Antibody recognition of Dynein light chain roadblock

A surface that mixes exposed hydrocarbon with polar groups poses a double problem: a binder must cover the nonpolar parts while leaving the polar ones in contact with water or a hydrogen-bonding partner. The site studied here, on Dynein light chain roadblock from Drosophilinae, was such a surface, formed by a helix and the neighbouring loops and strand.

The target sequence was: MSAEVEELLKRFQSMKNVTGIVVVDNDGIPIKTTLDYTLTLHYAALMQTVREKARQVVLDLDATNEFTFLRLRTEQNEVMLCPQEDYFIMVIQSPCD

The starting binder was an antibody Fv: VH: EVQLVESGGGLVQPGGSLKLSCAASGFTSGVIITNWVRQAPGKGLEWVARIFTGKDMDDTYYADSVKDRFTISRDDSKNTAYLQMNNLKTEDTAVYYCAREVFRGGPHWEYWGQGTLVTVSS VL: QTVVTQEPSLTVSPGGTVTLTCGSSTGAVTTRNFANWVQQKPGQAPRGLIGSTSNRISGTPARFSGSLLGGKAALTLSGVQPEDEAEYYCLLIYSDTDVFGGGTKLTVL

This is the structural model for those sequences.
């Protein structure tokens, strides 16, 4: 785990209403988590498809562009997907309303 | 080629101890989930223990039948997982397999070793 | 505590179709249980067939498919071959445990 990723995790953990953080490598393998085992696997598995499609959409719209951030909001929570050079960080947040 | 090799099985008296090893080769990924699974003679498969490797996490899990007697651990530098078995009982007699989960959009129990026999008998 | 239930035995003719099921005492099986299917022939180590509910593991013949069916995990073999005679275990993944079913002995006659 790089020092850059650890610093980002500290910043995300200090954010309001964060309920979970999962870090995956570029192959989608979980490398750090605040969630229990099966929730970690569940988020990693489901979000792998989302992040692959998001990257493809960005490149198909403009091949000179780069996918940098995705926010998926549901009735119960929000999942933020943050690509880094060697990792993807997923942050689960409850709605702030 | 990916390969898992168990070792350390043998004959031991009740109350004794054994340490099993599961040496892995051919894996290049970071986080690895290793399980121990046992099969008593003529019986089905029984999950024994799981280690989920996150560098900053204590991610070991045990079946109730072995909790407090067995300890799963790992040595990343040797790509090896271990099962320390203490206070062994006759019902612990089984072939012990290690299995590794590969994460391909979800856990896949893809790799299995050939097993090592543990016999607990006087 | 958690019990995972499979048919103890099933028989199928060569070329036939059979579905093995895997139920949980805790309720409906979902994708969160990441059902895996494992084949074991006599005197051999287990071999993974299906991971994460429906994904064929490398080397698994296309005649094997995994799914969720009626609140259970299911393994369907279409066009069964004589070499498919084996014991098949399902495995459900839980937060604090992993649980194997009792196994289904598939006989090909």

Binder residues carry the label VH or VL, all others belong to the target, and numbering is sequential along each chain. Structures and outcomes alike were computed, not measured, with each effect judged by comparing the scores of predicted interfaces. Each mutation was made in the best design so far, called the reference.

In the starting model, target Y37 was surrounded by VH I33, VH R50, VH F52 and VL I93, and formed a hydrogen bond with VH E101. VH F103 lay across target G28, I29, L41, A44 and A45. VH P107 and VL F34 also met L41, while VL F34 and VL R32 rested against H42.

In trial 1, VL S95G scored below the reference and was dropped. The serine, in CDR-L3, had formed a hydrogen bond with target D36. Glycine has no hydroxyl and allows the backbone more freedom, and either change may have mattered. The mutant could not be placed reliably on the target, so its contacts remained unknown.

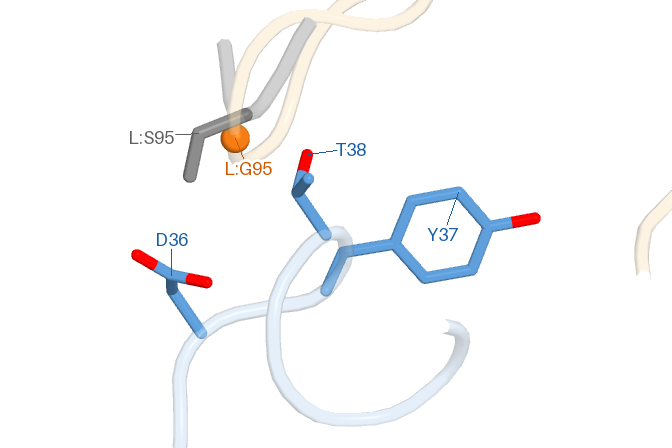
VL S95G beside target D36, Y37 and T38, with the old side chain in gray, the new residue in orange and the target residues in blue. Throughout, dashed lines are the polar contacts of just the one model drawn; the description keeps to bonds found in a majority of the models.

Trial 2, VL F34P, also fell below the reference. The phenyl ring in CDR-L1 had covered target L41 and H42. Proline cannot offer that broad face and constrains the backbone as well, but the model again gave no dependable arrangement against which to check this explanation.

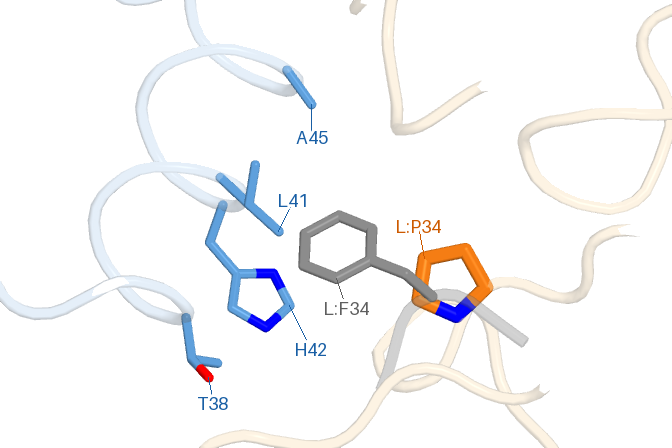
VL F34P with target T38, L41, H42 and A45.

Trial 3 introduced VH I33A, which scored far above the reference and was carried forward. The isoleucine in CDR-H1 had pressed against target Y37, whereas alanine only grazed it. New contacts appeared elsewhere: VH I32 met target L41, VH K55 reached I31, and VH M57 reached K32. The bulky, branched side chain had probably held the surfaces apart, so that trimming it let CDR-H2 approach the target strand.

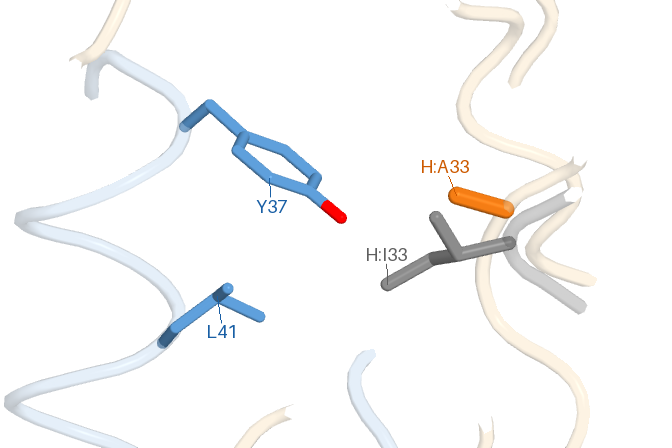
VH I33A with target Y37 and L41.

VL F34L, in trial 4, scored below the new reference. Phenylalanine had by now spanned target T38, L41 and H42, and leucine kept T38 and L41 but missed H42. VL S95 also lost its hydrogen bonds to D36 and T38, although packing around Y37 increased. Together with the proline result, this suggested that nonpolar character alone was insufficient and that the reach of the aromatic ring mattered.

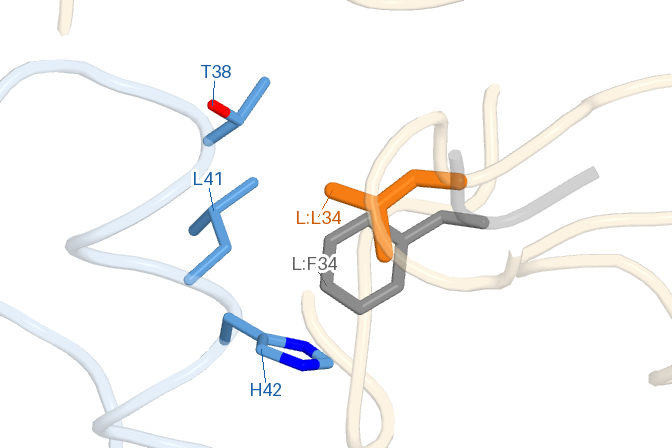
VL F34L with target T38, L41 and H42.

In trial 5, VH R50H came out below the reference. Histidine lay against target Y37, as arginine had, but its surroundings changed. VH D56 gained a salt bridge to K32 and VH F52 reached T33, while VH I32 left L41 and VH K55 left I31. This mixture of gains and losses gave no clear account of the result.

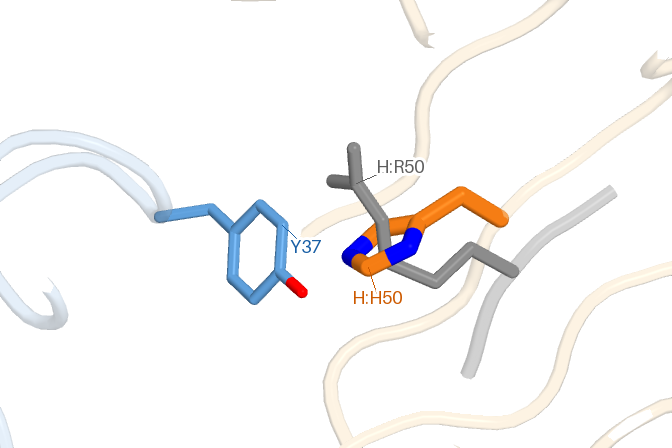
VH R50H with target Y37.

Trial 6, VL R32G, scored about level with the reference and was not adopted. The arginine in CDR-L1 had both touched target H42 and formed a hydrogen bond with it, while glycine made only faint contact with T38 and H42. The interactions of this long, flexible side chain apparently contributed little overall.

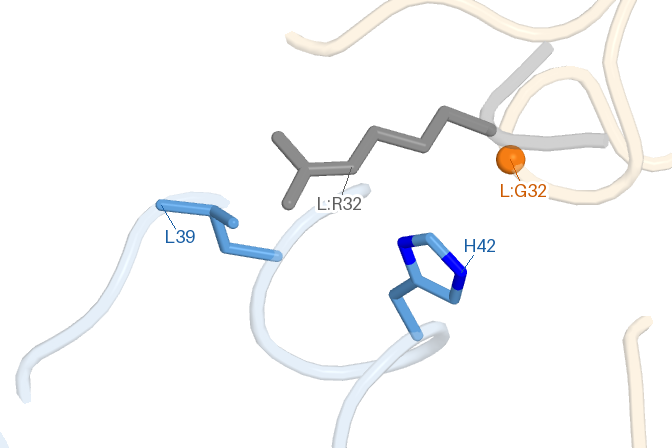
VL R32G with target L39 and H42.

With VH M57Y in trial 7, the score was essentially unchanged, and methionine stayed. It had lain along target I31, K32 and T33, whereas tyrosine found no consistent partner. VH I32 meanwhile picked up target P30. Either that contact compensated, or the methionine's packing had been dispensable.

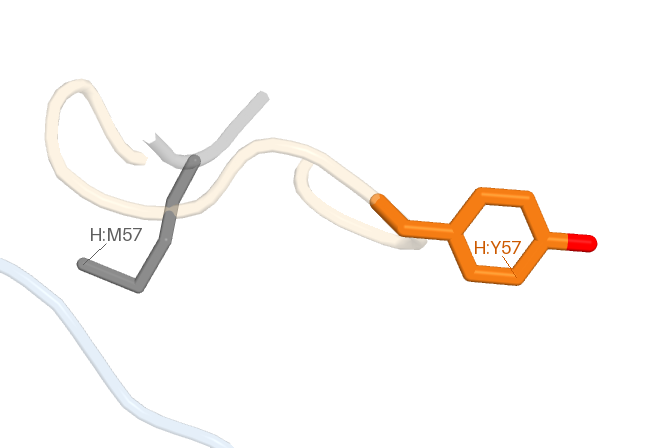
VH M57Y, with the old binder superposed on the new pose and no target residue near enough to be drawn.

Trial 8 tested VL R32I, which roughly matched the reference and did not replace it. Isoleucine gave up the hydrogen bond to target H42 but lay against both T38 and H42. Since arginine, glycine and isoleucine all scored alike, the position appeared to demand neither charge nor a particular size.

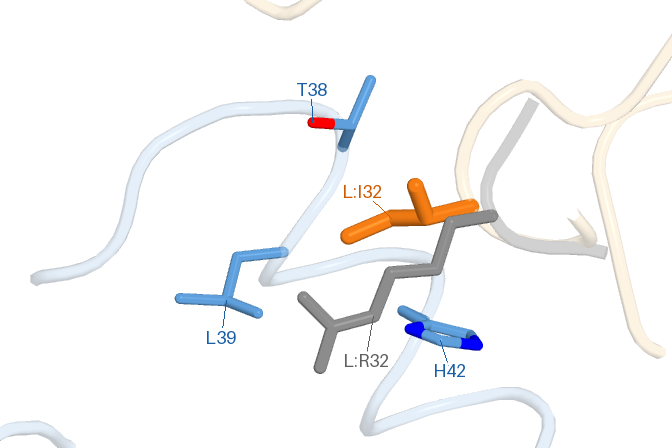
VL R32I with target T38, L39 and H42.

In trial 9, VH G54L scored above the reference, and VH I33A/G54L became the basis for further mutation. Glycine in CDR-H2 had scarcely reached target P30. Leucine covered P30 and I31, and its backbone formed a hydrogen bond with the backbone of T33. The binder shifted, bringing VH F52 onto T33 and D36 and moving VH K55 from I31 to T33. Proline and isoleucine offer a hydrocarbon surface well suited to leucine, and burying it plausibly held the loop in position to pair with the strand.

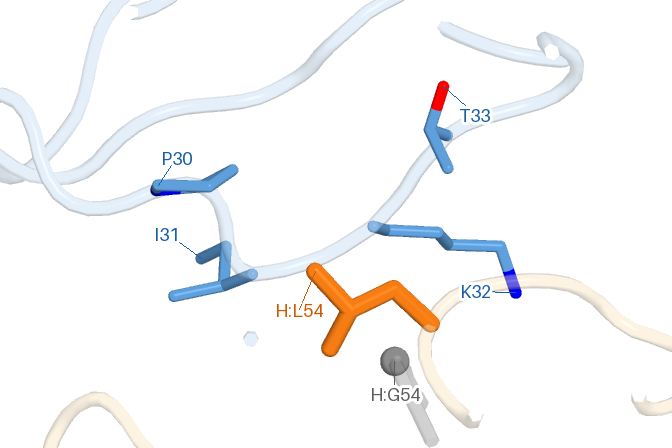
VH G54L with target P30, I31, K32 and T33, the old binder superposed on the new pose.

VH K55R, in trial 10, scored on a par with this reference, so lysine was retained. Both side chains ran along target T33, T34 and L35, and arginine added a hydrogen bond to the backbone of T34. Such a bond must compete with water, which may explain why these long, positively charged residues were interchangeable.

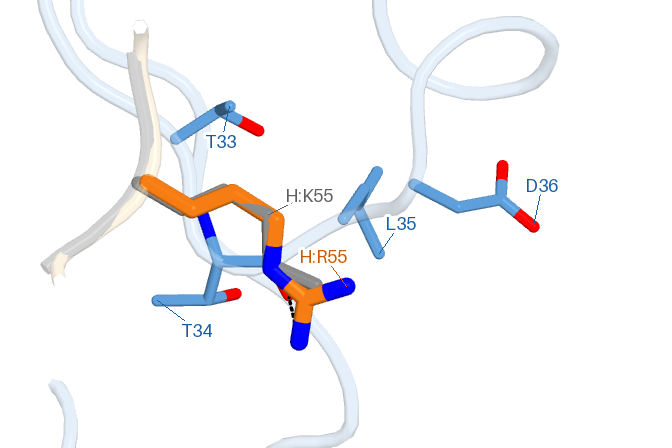
VH K55R with target T33, T34, L35 and D36.

Trial 11, VH L54Q, scored far below the reference. Glutamine still touched target I31 but lost P30 and the backbone hydrogen bond to T33. The binder moved, and VH F52 came away from T33, D36 and T40. A polar amide was probably a poor match for the nonpolar patch, with consequences that spread along the loop.

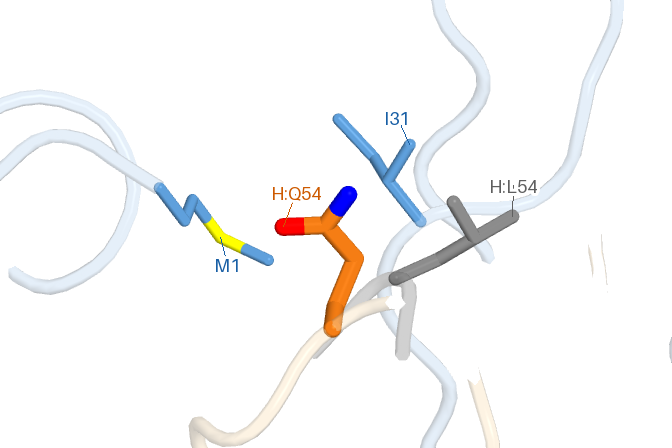
VH L54Q with target M1 and I31, the old binder superposed on the new pose.

In trial 12, VH R50S placed the design below the reference. Arginine had flanked target Y37, while the much shorter serine made no lasting contact with the target. Histidine had also scored lower despite touching Y37, so mere contact seemed insufficient. The length, flat guanidinium group or charge of arginine may have been needed.

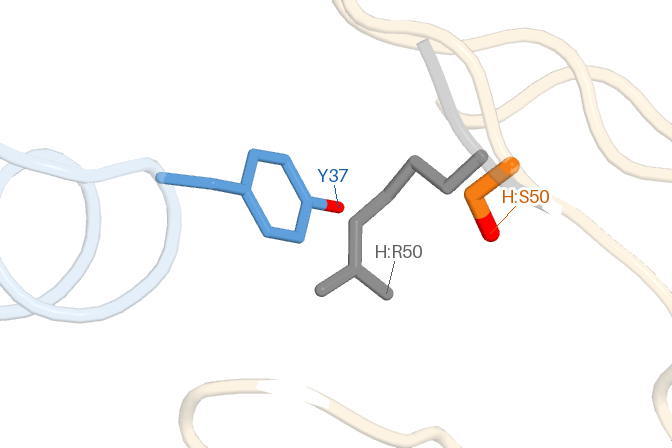
VH R50S with target Y37.

Trial 13 made the mutation VH F103H, and the score dropped far below that of the reference. The phenylalanine in CDR-H3 had sat among target P30, L41, A44 and A45. Histidine kept most of these neighbours, added I29 and formed a hydrogen bond to the backbone of G28, but it lost A44. The backbone bond between VH L54 and target T33 also disappeared. The new hydrogen bond apparently could not repay the cost of putting a smaller, polar ring on a hydrocarbon surface.

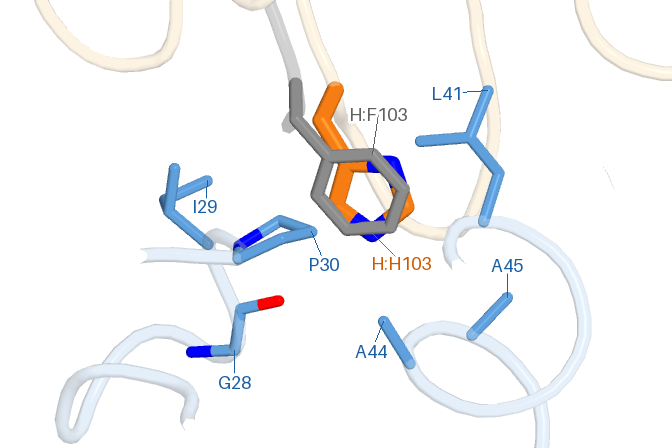
VH F103H with target G28, I29, P30, L41, A44 and A45.

VH L54K scored below the reference in trial 14. Lysine lay against target I29 and I31 and formed a salt bridge with D25, in place of leucine's contact with P30 and backbone bond to T33. As with glutamine, the binder shifted and VH F52 left T33, D36 and T40. The charge pair seemed to be worth less than the arrangement it displaced.

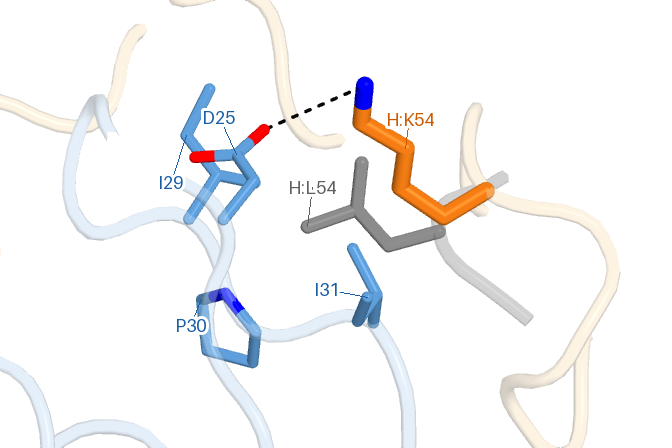
VH L54K with target D25, I29, P30 and I31, the old binder superposed on the new pose.

Trial 15, VH L54M, likewise finished below the reference. Methionine stretched along target I31, K32 and T33, without the P30 contact or the backbone bond to T33. VH K55 formed a backbone hydrogen bond with I31 but withdrew from T33 and T34. Because methionine is also nonpolar, shape probably mattered here along with polarity: of the residues tried, only leucine both covered P30 and paired with the T33 backbone.

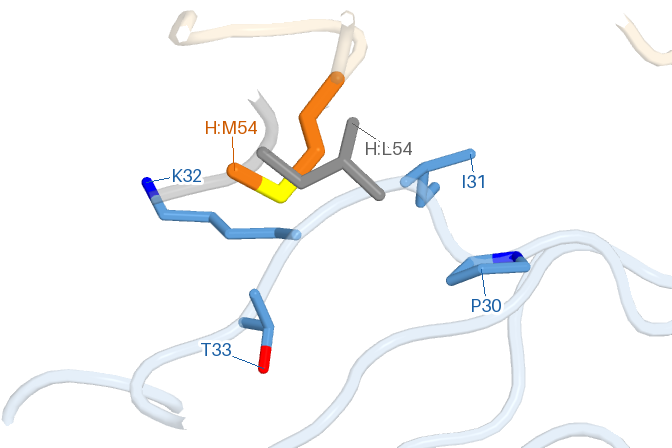
VH L54M with target P30, I31, K32 and T33.

In trial 16, VH D59N gave a score below the reference. The aspartate had only brushed target D36, and asparagine had no stable target contact, so direct interactions did not explain the result. Nearby, however, VH F52 lost D36, VH K55 lost T33, and VH L54 lost its backbone bond to T33. The aspartate may have helped to maintain the shape of CDR-H2.

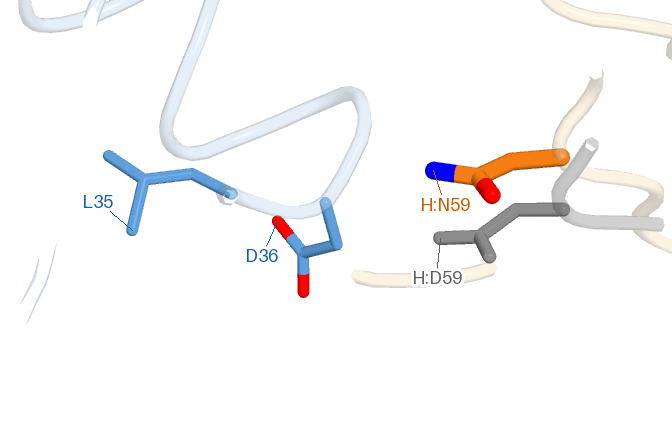
VH D59N with target L35 and D36.

VH I32N, in trial 17, scored far below the reference. Isoleucine had made only light contact with target P30, Y37 and L41. Asparagine formed a hydrogen bond to Y37, but the binder shifted and VH F52 parted from T33, D36 and T40. The isoleucine may have served as a nonpolar filler between loop and helix, where an amide favored a different, poorer fit.

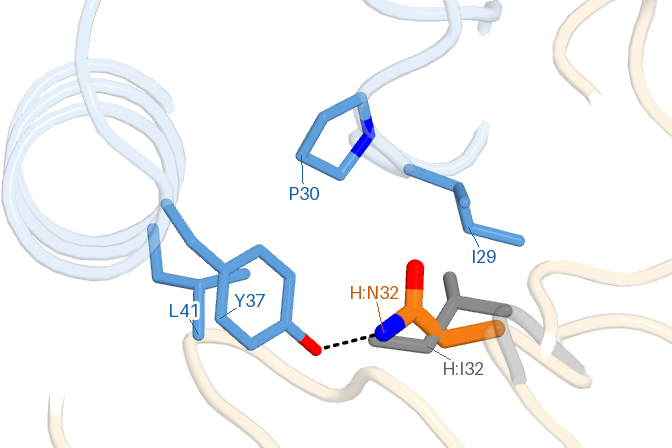
VH I32N with target I29, P30, Y37 and L41, the old binder superposed on the new pose.

The best design overall was VH I33A/G54L. It scored far above the starting antibody, and its interface was predicted with moderate confidence.

Its sequence was: VH: EVQLVESGGGLVQPGGSLKLSCAASGFTSGVIATNWVRQAPGKGLEWVARIFTLKDMDDTYYADSVKDRFTISRDDSKNTAYLQMNNLKTEDTAVYYCAREVFRGGPHWEYWGQGTLVTVSS VL: QTVVTQEPSLTVSPGGTVTLTCGSSTGAVTTRNFANWVQQKPGQAPRGLIGSTSNRISGTPARFSGSLLGGKAALTLSGVQPEDEAEYYCLLIYSDTDVFGGGTKLTVL

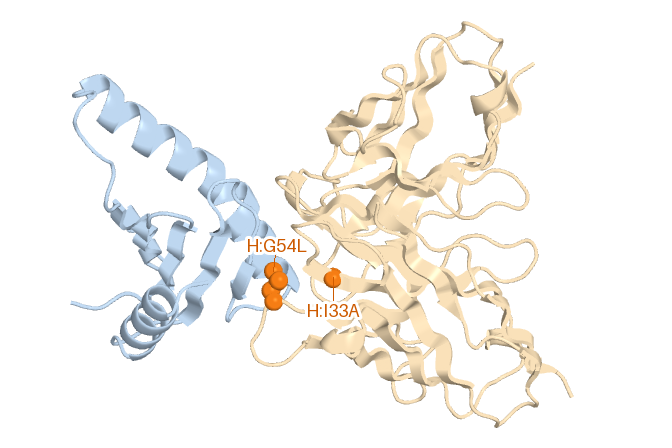
The final complex, with the target in pale blue, the binder in pale orange and the side chains changed by VH I33A/G54L as orange spheres.

The predictions favored a binder that enclosed target Y37 without crowding it. VH R50, VH F52, VH Y61, VH E101 and VL I93 surrounded the tyrosine, with arginine preferred at VH 50 and the small alanine preferred at VH 33. Along the helix, they favored phenylalanine both at VH 103, over L41, A44, A45 and the adjacent P30, and at VL 34, over L41, H42 and A45. At the strand, they favored leucine at VH 54, covering P30 and I31 with its backbone bonded to T33. VH I32, VH D59 and VL S95 were each better kept than exchanged for the alternative tried, whereas VL 32, VH 55 and VH 57 tolerated the changes made there.

The mutations to avoid, by these predictions, were polar residues at VH 32, VH 54 and VH 103, loss of the aromatic ring at VL 34, and shorter side chains at VH 50. A new hydrogen bond or salt bridge did not improve the modelled interface when it came at the expense of well-fitted nonpolar packing.